Designing a minibinder for an Activator of Hsp90 ATPase homologue 1/2-like protein

The target is an Activator of Hsp90 ATPase homologue 1/2-like C-terminal domain-containing protein.

Target sequence: MEKIIDTTDRIEKTIEIAAPVERVWQALTDHREFGQWFRVTLDMPFVPGEVARGKVAYPGFEHIGFEVTVAAMERPGYFAFRWHPYPADPQVDYSQEEPTLVEFRLEPVEAGTRLTVVESGFDRLPKHRMPEAFRMNEGGWEQQVKNIKAHVEAPGT

Starting binder sequence: DDDDEDDEEREARLAELLDLLRELMERFRRAERRGKGSSSSSRRILRKASKVFYAVVFFPGGLSDDEIDSQEELVKELKRKVFGQ

Co-folded model of the target and the binder:
């Protein structure tokens, strides 16, 4: 039995996708595919140890930035990056906060791939920011694993 | 199947909210270009609109239905402040 929230330090979401591990891996780690399900346009491919930057991919809002630091790319089962959760205030410099870590793990299963997403480190955020950041990212990941599944399972993506 | 239909309805609601927000932001920026520089009220409007935008764009399913209702009302209130000037 997996309990996600006895504390607000860690989010975990799991979904099964009807596709091989390598197909799900590509959807997560190809910067153009990542941008399709996450609605960003990334400037360059993900490179371990480097910052990946991009912009919102929605008409009228392309000036809003997106940034992660790639922590690991261990094909085909483990992809991770660091970012600042729910960085929604354009007048705040979130780089002064400790980042959280987002981890994607892929396991082959009989009907396809089990994707597990974990985000951790919320307990190192400022106390006034942590509850909203946790809540928004938790709900976000719950939907985003469904978006990843829909992207992978849709024809012609 | 019920989950798929709920997802489509929710997606449509979020898209509509984003369109309302885009209209607000275009009007807000047009007003700023006319020399209505950054006041504390204008900065507060921008912060609130940006939070709604971020939630819808980056975490489109992160909002509950009640939260979507609340954000729709907030955007309408912000529009009144911007357009009612």
């Amino acid at each position: 039995m997996e309990k996600i929230i006895d504390t607000t330090d860690r989010i975990e979401k799991t979904i099964e996708i009807a596709a091989p591990v390598e197909r799900v891996w590509q959807a997560l780690t190809d910067h153009r595919e990542f941008g399709q399900w996450f609605r960003v346009t990334l400037d360059m491919p993900f490179v371990p140890g480097e910052v990946a930057r991009g912009k919102v991919a929605y008409p009228g809002f392309e000036h809003i930035g997106f940034e992660v630091t790639v922590a690991a790319m261990e094909r085909p089962g483990y992809f991770a990056f660091r970012w600042h959760p729910y960085p929604a205030d354009p007048q705040v410099d979130y780089s002064q906060e400790e980042p959280t870590l987002v981890e994607f793990r892929l396991e082959p299963v009989e009907a396809g791939t089990r994707l597990t997403v974990v985000e951790s480190g919320f307990d190192r955020l400022p106390k006034h920011r942590m509850p909203e950041a946790f809540r928004m990212n938790e709900g976000g990941w719950e939907q985003q694993v469904k978006n990843i599944k829909a992207h992978v399972e849709a024809p012609g993506t | 199947d019920d989950d798929d239909e709920d997802d489509e309805e929710r997606e449509a609601r979020l898209a509509e909210l984003l369109d309302l927000l885009r209209e607000l932001m275009e009007r807000f920026r047009r007003a700023e270009r006319r020399g209505k520089g950054s006041s504390s009220s204008s900065r507060r409007i921008l912060r609130k609109a940006s939070k709604v935008f971020y939630a819808v764009v980056f975490f489109p399913g992160g909002l509950s239905d009640d939260e979507i209702d609340s954000q729709e009302e907030l955007v309408k209130e912000l529009k009144r402040k911007v357009f009612g000037q």

Every structure and binding effect here is a computed prediction, and none is an experimental finding.

Does G61N, in the binder's second helix, hurt or help binding to the target?

Prediction: It helps. Glycine only grazes G139 and Q143 on a target helix, whereas asparagine rests against G139 and hydrogen bonds to its backbone. A target glycine leaves the backbone accessible, which probably suits a small polar partner. Although the binder's K51 loses contact with target A88, this becomes the working design.

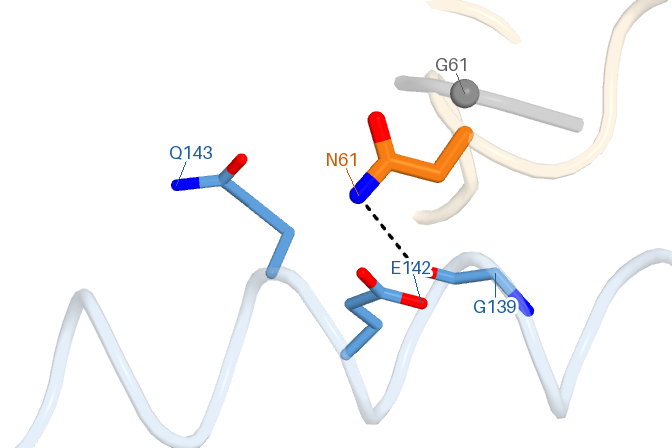
G61N beside target G139, E142 and Q143, with the old binder laid onto the new pose, the old side chain in gray, the new in orange and target residues in blue. The close-ups each come from a single predicted structure, whose polar contacts are dashed; the text counts only contacts that most of the models share.

Would the binder bind better or worse after F58H, also in the second helix?

Prediction: Far worse. The phenylalanine sits against the target's hydrophobic F38, V40 and V56, and with histidine there is no reliable model of the complex. Histidine keeps a ring but is smaller and more polar, so this patch seems to need a large, greasy side chain. F58 stays.

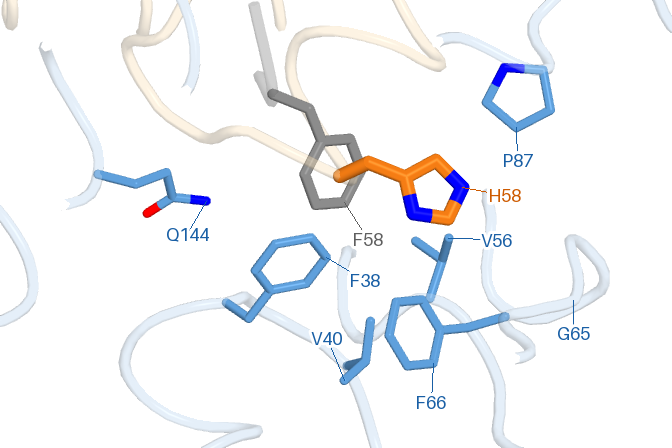
F58H with target residues including F38, V40 and V56.

Is K51I, earlier in the same helix, harmful or helpful to the complex?

Prediction: Neither; it is roughly neutral. Lysine lies against D89 in a target loop, and isoleucine touches both D89 and A88. A positive charge appears dispensable here, even beside an aspartate. The working design keeps lysine.

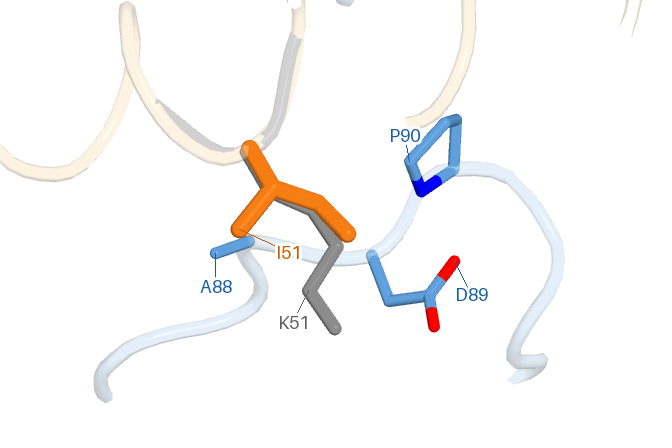
K51I near target A88, D89 and P90.

Can L46H, K51I, Y54L and G62A, all in the second helix, together be regarded as beneficial for engaging the target?

Prediction: Yes, they are beneficial. H46 meets target H63 as leucine did, and I51 again adds A88. Tyrosine at 54 touches target I64, P87 and A88, while the smaller leucine settles against Y86 and A88. A62 keeps glycine's backbone hydrogen bond to target R135 and adds contact with M136.

Elsewhere, the binder's R29 loses its hydrogen bonds to target G60 and H63, and its S50 leaves target I64. A closer nonpolar fit may outweigh those losses, but no single change can take the credit. All four enter the working design.

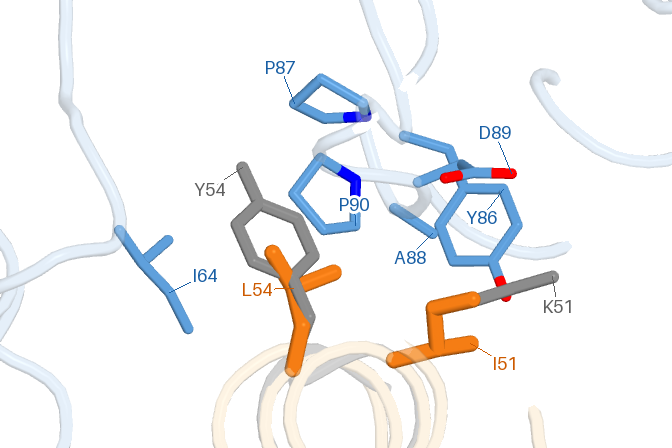
Y54L and K51I with target I64 and the loop from Y86 to P90.

Do V57L, F58G and N61I, in the second helix, hurt or help binding?

Prediction: They hurt badly, leaving the binder's placement uncertain. In the working design, V57 just brushes target R39, F58 contacts F38, R39 and V56, and N61 touches G139 and hydrogen bonds to Q143. Removing the ring at 58 is the likeliest cause, given the histidine result, though isoleucine also gives up the hydrogen bonding at 61. None is kept.

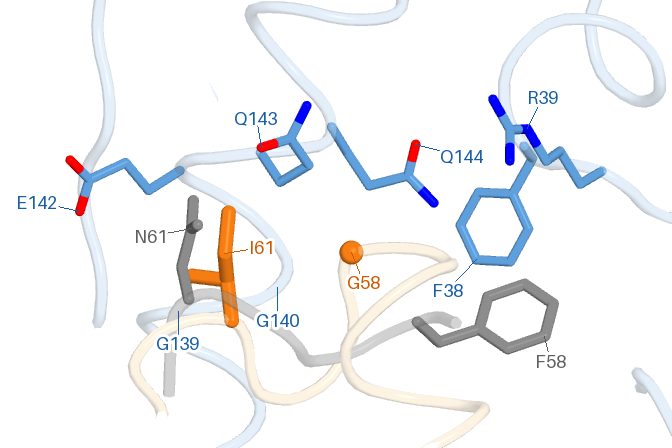
F58G and N61I with target residues including F38, R39, G139 and Q143.

Would the binder bind better or worse after D66E, in its third helix?

Prediction: Neither; it should be similar. Neither side chain makes lasting contact with the target, and the charge is the same, so there is little for the interface to notice. D66 remains.

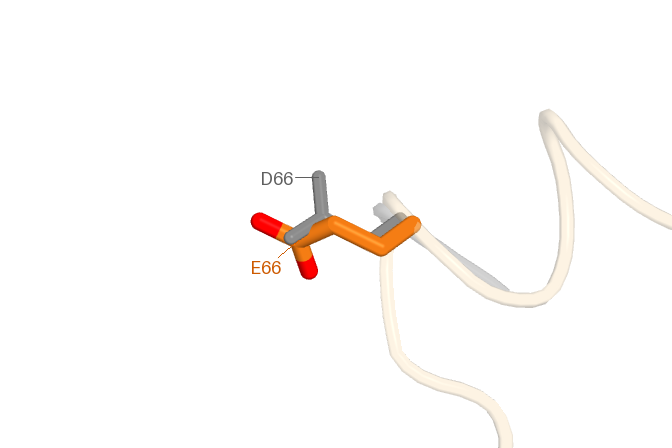
D66E, with no target residue close enough to draw.

Is I68V, also in the third helix, harmful or helpful to the complex?

Prediction: Neither; it makes little difference. Both isoleucine and the smaller valine stay clear of the target. The binder's L21 picks up a contact with target F61, but with no evident benefit, and the change is set aside.

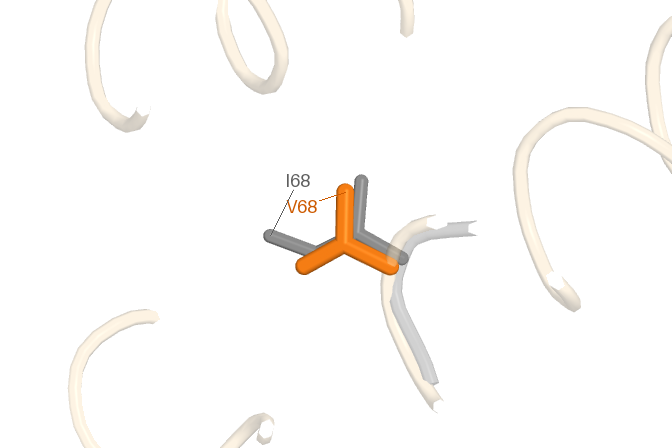
I68V, with no target residue near enough to show.

Can L21M, R22P and R29Y in the first helix, with L54Q in the second, be regarded as beneficial?

Prediction: No, they are strongly detrimental, and no dependable binding arrangement emerges. Beforehand, the binder's L21, R22 and R29 only skim the target loop from Y58 to F61, while L54 sits against target Y86 and A88. Proline may disrupt the first helix, and glutamine puts a polar group into a nonpolar contact. Either could contribute, and the whole set is dropped.

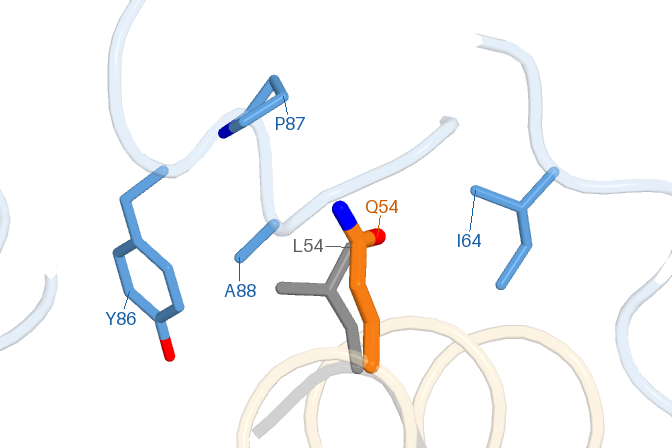
L54Q with target I64, Y86, P87 and A88.

Do H46Q, F58D, F59T and A62Q, along the second helix, hurt or help binding?

Prediction: They hurt severely, and the binder cannot be placed with confidence. In the working design, H46 meets target H63, F58 covers the patch around F38 and V56, F59 lies against Y86, M136 and N137, and A62 sits by R135 and M136. Swapping neighboring aromatic rings for short polar side chains, one of them charged, probably strips out the hydrophobic center of the interface. The separate effects are unknown, and none of the changes goes forward.

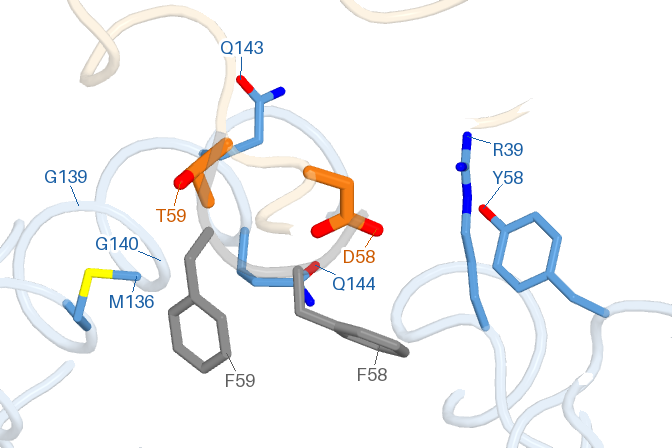
F58D and F59T, laid onto the earlier design's pose, with target residues including R39, M136, G140 and Q144.

Would the binder bind better or worse after R29L in the first helix and Q71M in the third?

Prediction: Better. R29 makes only glancing contact with target P59 and G60, whereas leucine rests on G60. Position 71 has no persistent target contact with either residue. The gain comes even though the binder's E67 moves near the target's E132, a like charge. Leucine's fit against the loop is a plausible explanation, but an indirect effect of methionine cannot be excluded. Both join the working design.

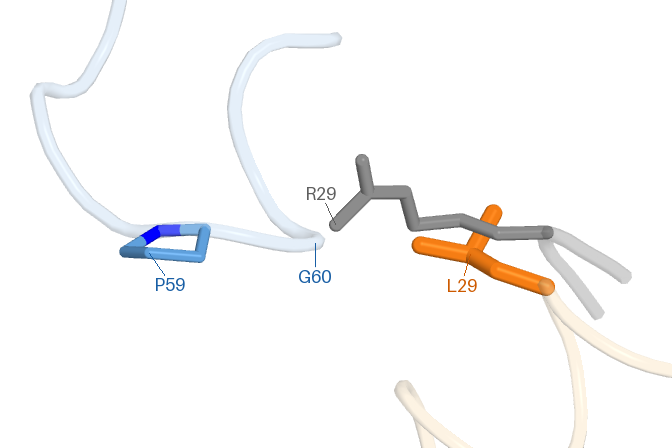
R29L beside target P59 and G60.

Is F59Y, in the second helix, harmful or helpful to the complex?

Prediction: Neither; it is about neutral. Tyrosine preserves phenylalanine's contacts with target Y86, M136 and N137 and adds a hydrogen bond to the Y86 backbone. That bond may only repay the cost of taking a hydroxyl out of water. Phenylalanine stays in the working design.

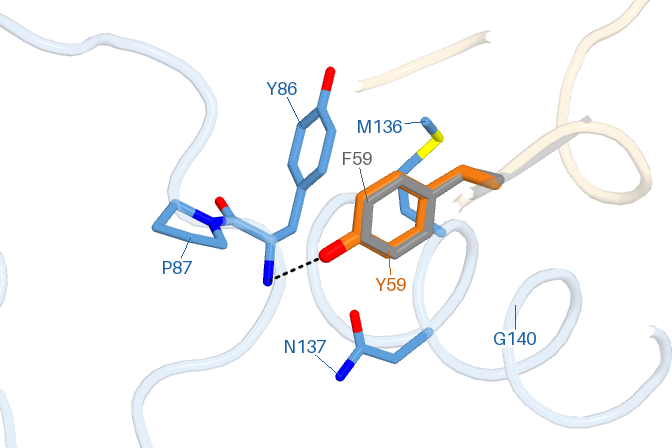
F59Y with target Y86, P87, M136, N137 and G140.

Can N61S, in the second helix, be regarded as beneficial for engaging the target?

Prediction: No, it is inconsequential. Serine still touches target G139 but lacks asparagine's hydrogen bond to Q143. Taken with the earlier gain over glycine, this suggests that a small side chain reaching G139 matters more than that particular bond. N61 is retained.

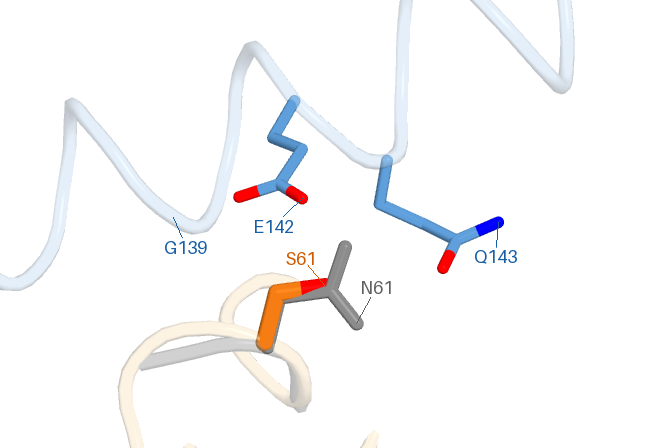
N61S beside target G139, E142 and Q143.

Do F53Y, V57F, F58V and A62W, all in the second helix, hurt or help binding?

Prediction: They hurt greatly, with no trustworthy model of the bound state. In the working design, F53 nestles among target V56, Y58, F61 and I64, and V57 touches target Y58. The binder's F58 meets F38 and V56, and A62 lies close to R135 and M136. Valine may underfill the site at 58 while the larger residues crowd theirs, but these effects cannot be separated. All four are discarded.

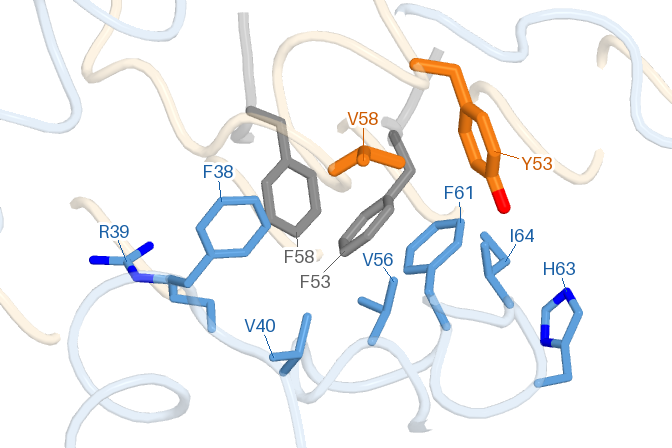
F53Y and F58V with target residues including F38, V40, V56, F61 and I64.

Would the binder bind better or worse after L54A and F58V, a turn apart in the second helix?

Prediction: Much worse, and again the binder's position is unresolved. L54 normally contacts target Y86 and A88, and F58 contacts F38 and V56. Both replacements are nonpolar but smaller, which suggests that hydrophobic character needs enough bulk behind it. The working design is unchanged.

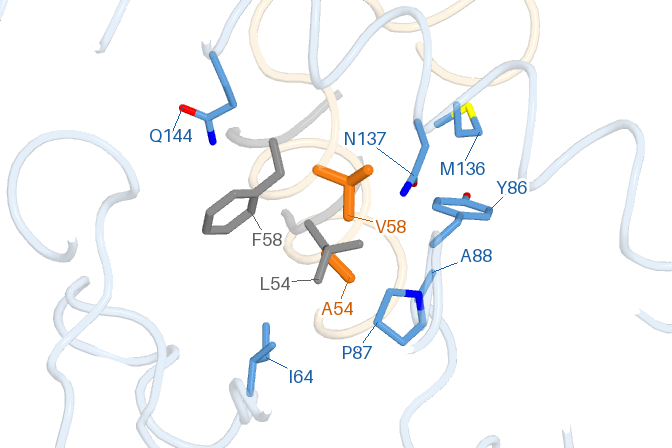
F58V and L54A, laid onto the earlier design's pose, with target residues including I64, Y86, A88 and Q144.

Is I51R, in the second helix, harmful or helpful to the complex?

Prediction: Harmful. Isoleucine rests on target D89, but arginine shifts to A88 and forms no salt bridge with the aspartate. The binder's L54 also loses its contact with A88. Since lysine and isoleucine fared alike earlier, the trouble may be arginine's bulky tip displacing a neighbor, more than its charge. I51 stays.

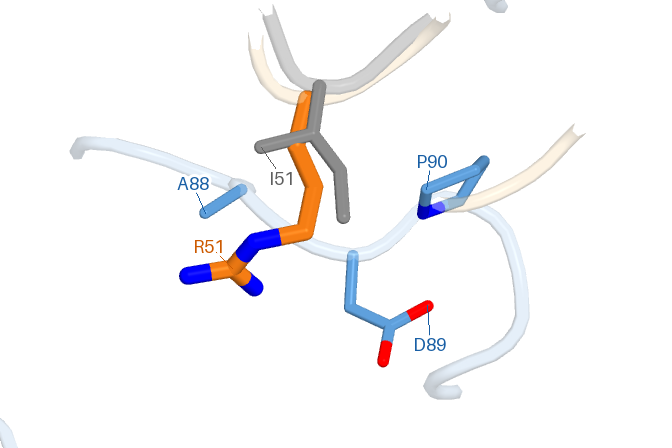
I51R near target A88, D89 and P90.

Can R22L in the first helix, with A49L and F59Y in the second, be regarded as beneficial?

Prediction: Yes, they are beneficial. R22 has no stable target contact in the working design, while leucine lies against the rings of target Y58 and F61. Position 49 only grazes target F61 before and after. Y59 keeps phenylalanine's contacts and adds hydrogen bonds to target N137 and the Y86 backbone.

Elsewhere, the binder's F58 regains target R39, its R47 loses P90, and its E67 moves away from the like-charged E132. Because F59Y alone was neutral, the new hydrophobic contact at 22 is an appealing explanation, though it is never tested by itself. All three changes are kept.

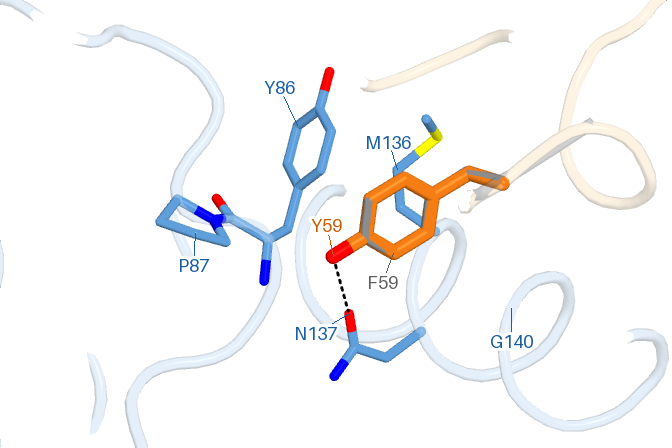
F59Y alongside target Y86, P87, M136, N137 and G140.

This is the best design overall, predicted to bind far better than the start and with a confidently modelled interface. It carries R22L, R29L, L46H, A49L, K51I, Y54L, F59Y, G61N, G62A and Q71M.

Final binder sequence: DDDDEDDEEREARLAELLDLLLELMERFLRAERRGKGSSSSSRRIHRKLSIVFLAVVFYPNALSDDEIDSMEELVKELKRKVFGQ

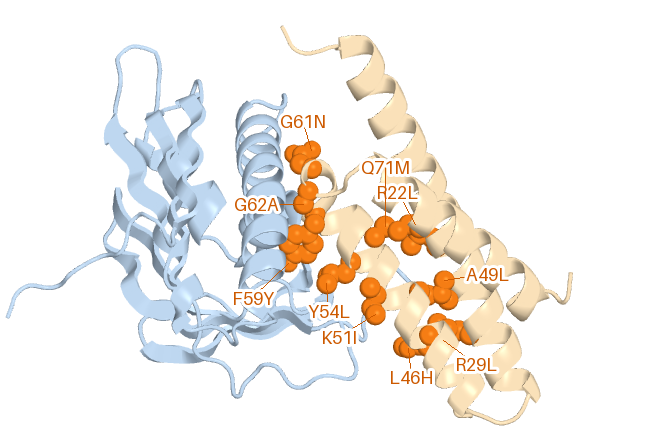
The whole final complex, with the target in pale blue, the binder in pale orange and side chains that differ from the start as orange spheres.

For this target, the predictions favor a hydrophobic face on the binder's second helix. The clearest need is phenylalanine at 58, against target F38, R39, V40 and V56, since every design that replaces it fares far worse. Around it, the best design places F53 among the target's V56, Y58, F61 and I64, and L54 against P87 and A88. Position 59 accepts phenylalanine or tyrosine beside target Y86, M136 and N137.

At the edges, the predictions favor a small polar residue at 61, asparagine or serine, next to target G139. The best design also has alanine at 62 by target M136 and leucines at 22 and 29 against the target's Y58 to F61 loop, though these arrive only in combinations. Its R47 and E67 retain their starting salt bridges with target D89 and R135, and conservative changes at 66 and 68 matter little.

The predictions argue against a smaller or more polar residue at 58, and against arginine at 51, where isoleucine or lysine will do. With less certainty, because they appear only alongside other changes, they also discourage proline in the first helix, alanine or glutamine at 54, and bulky residues at 62.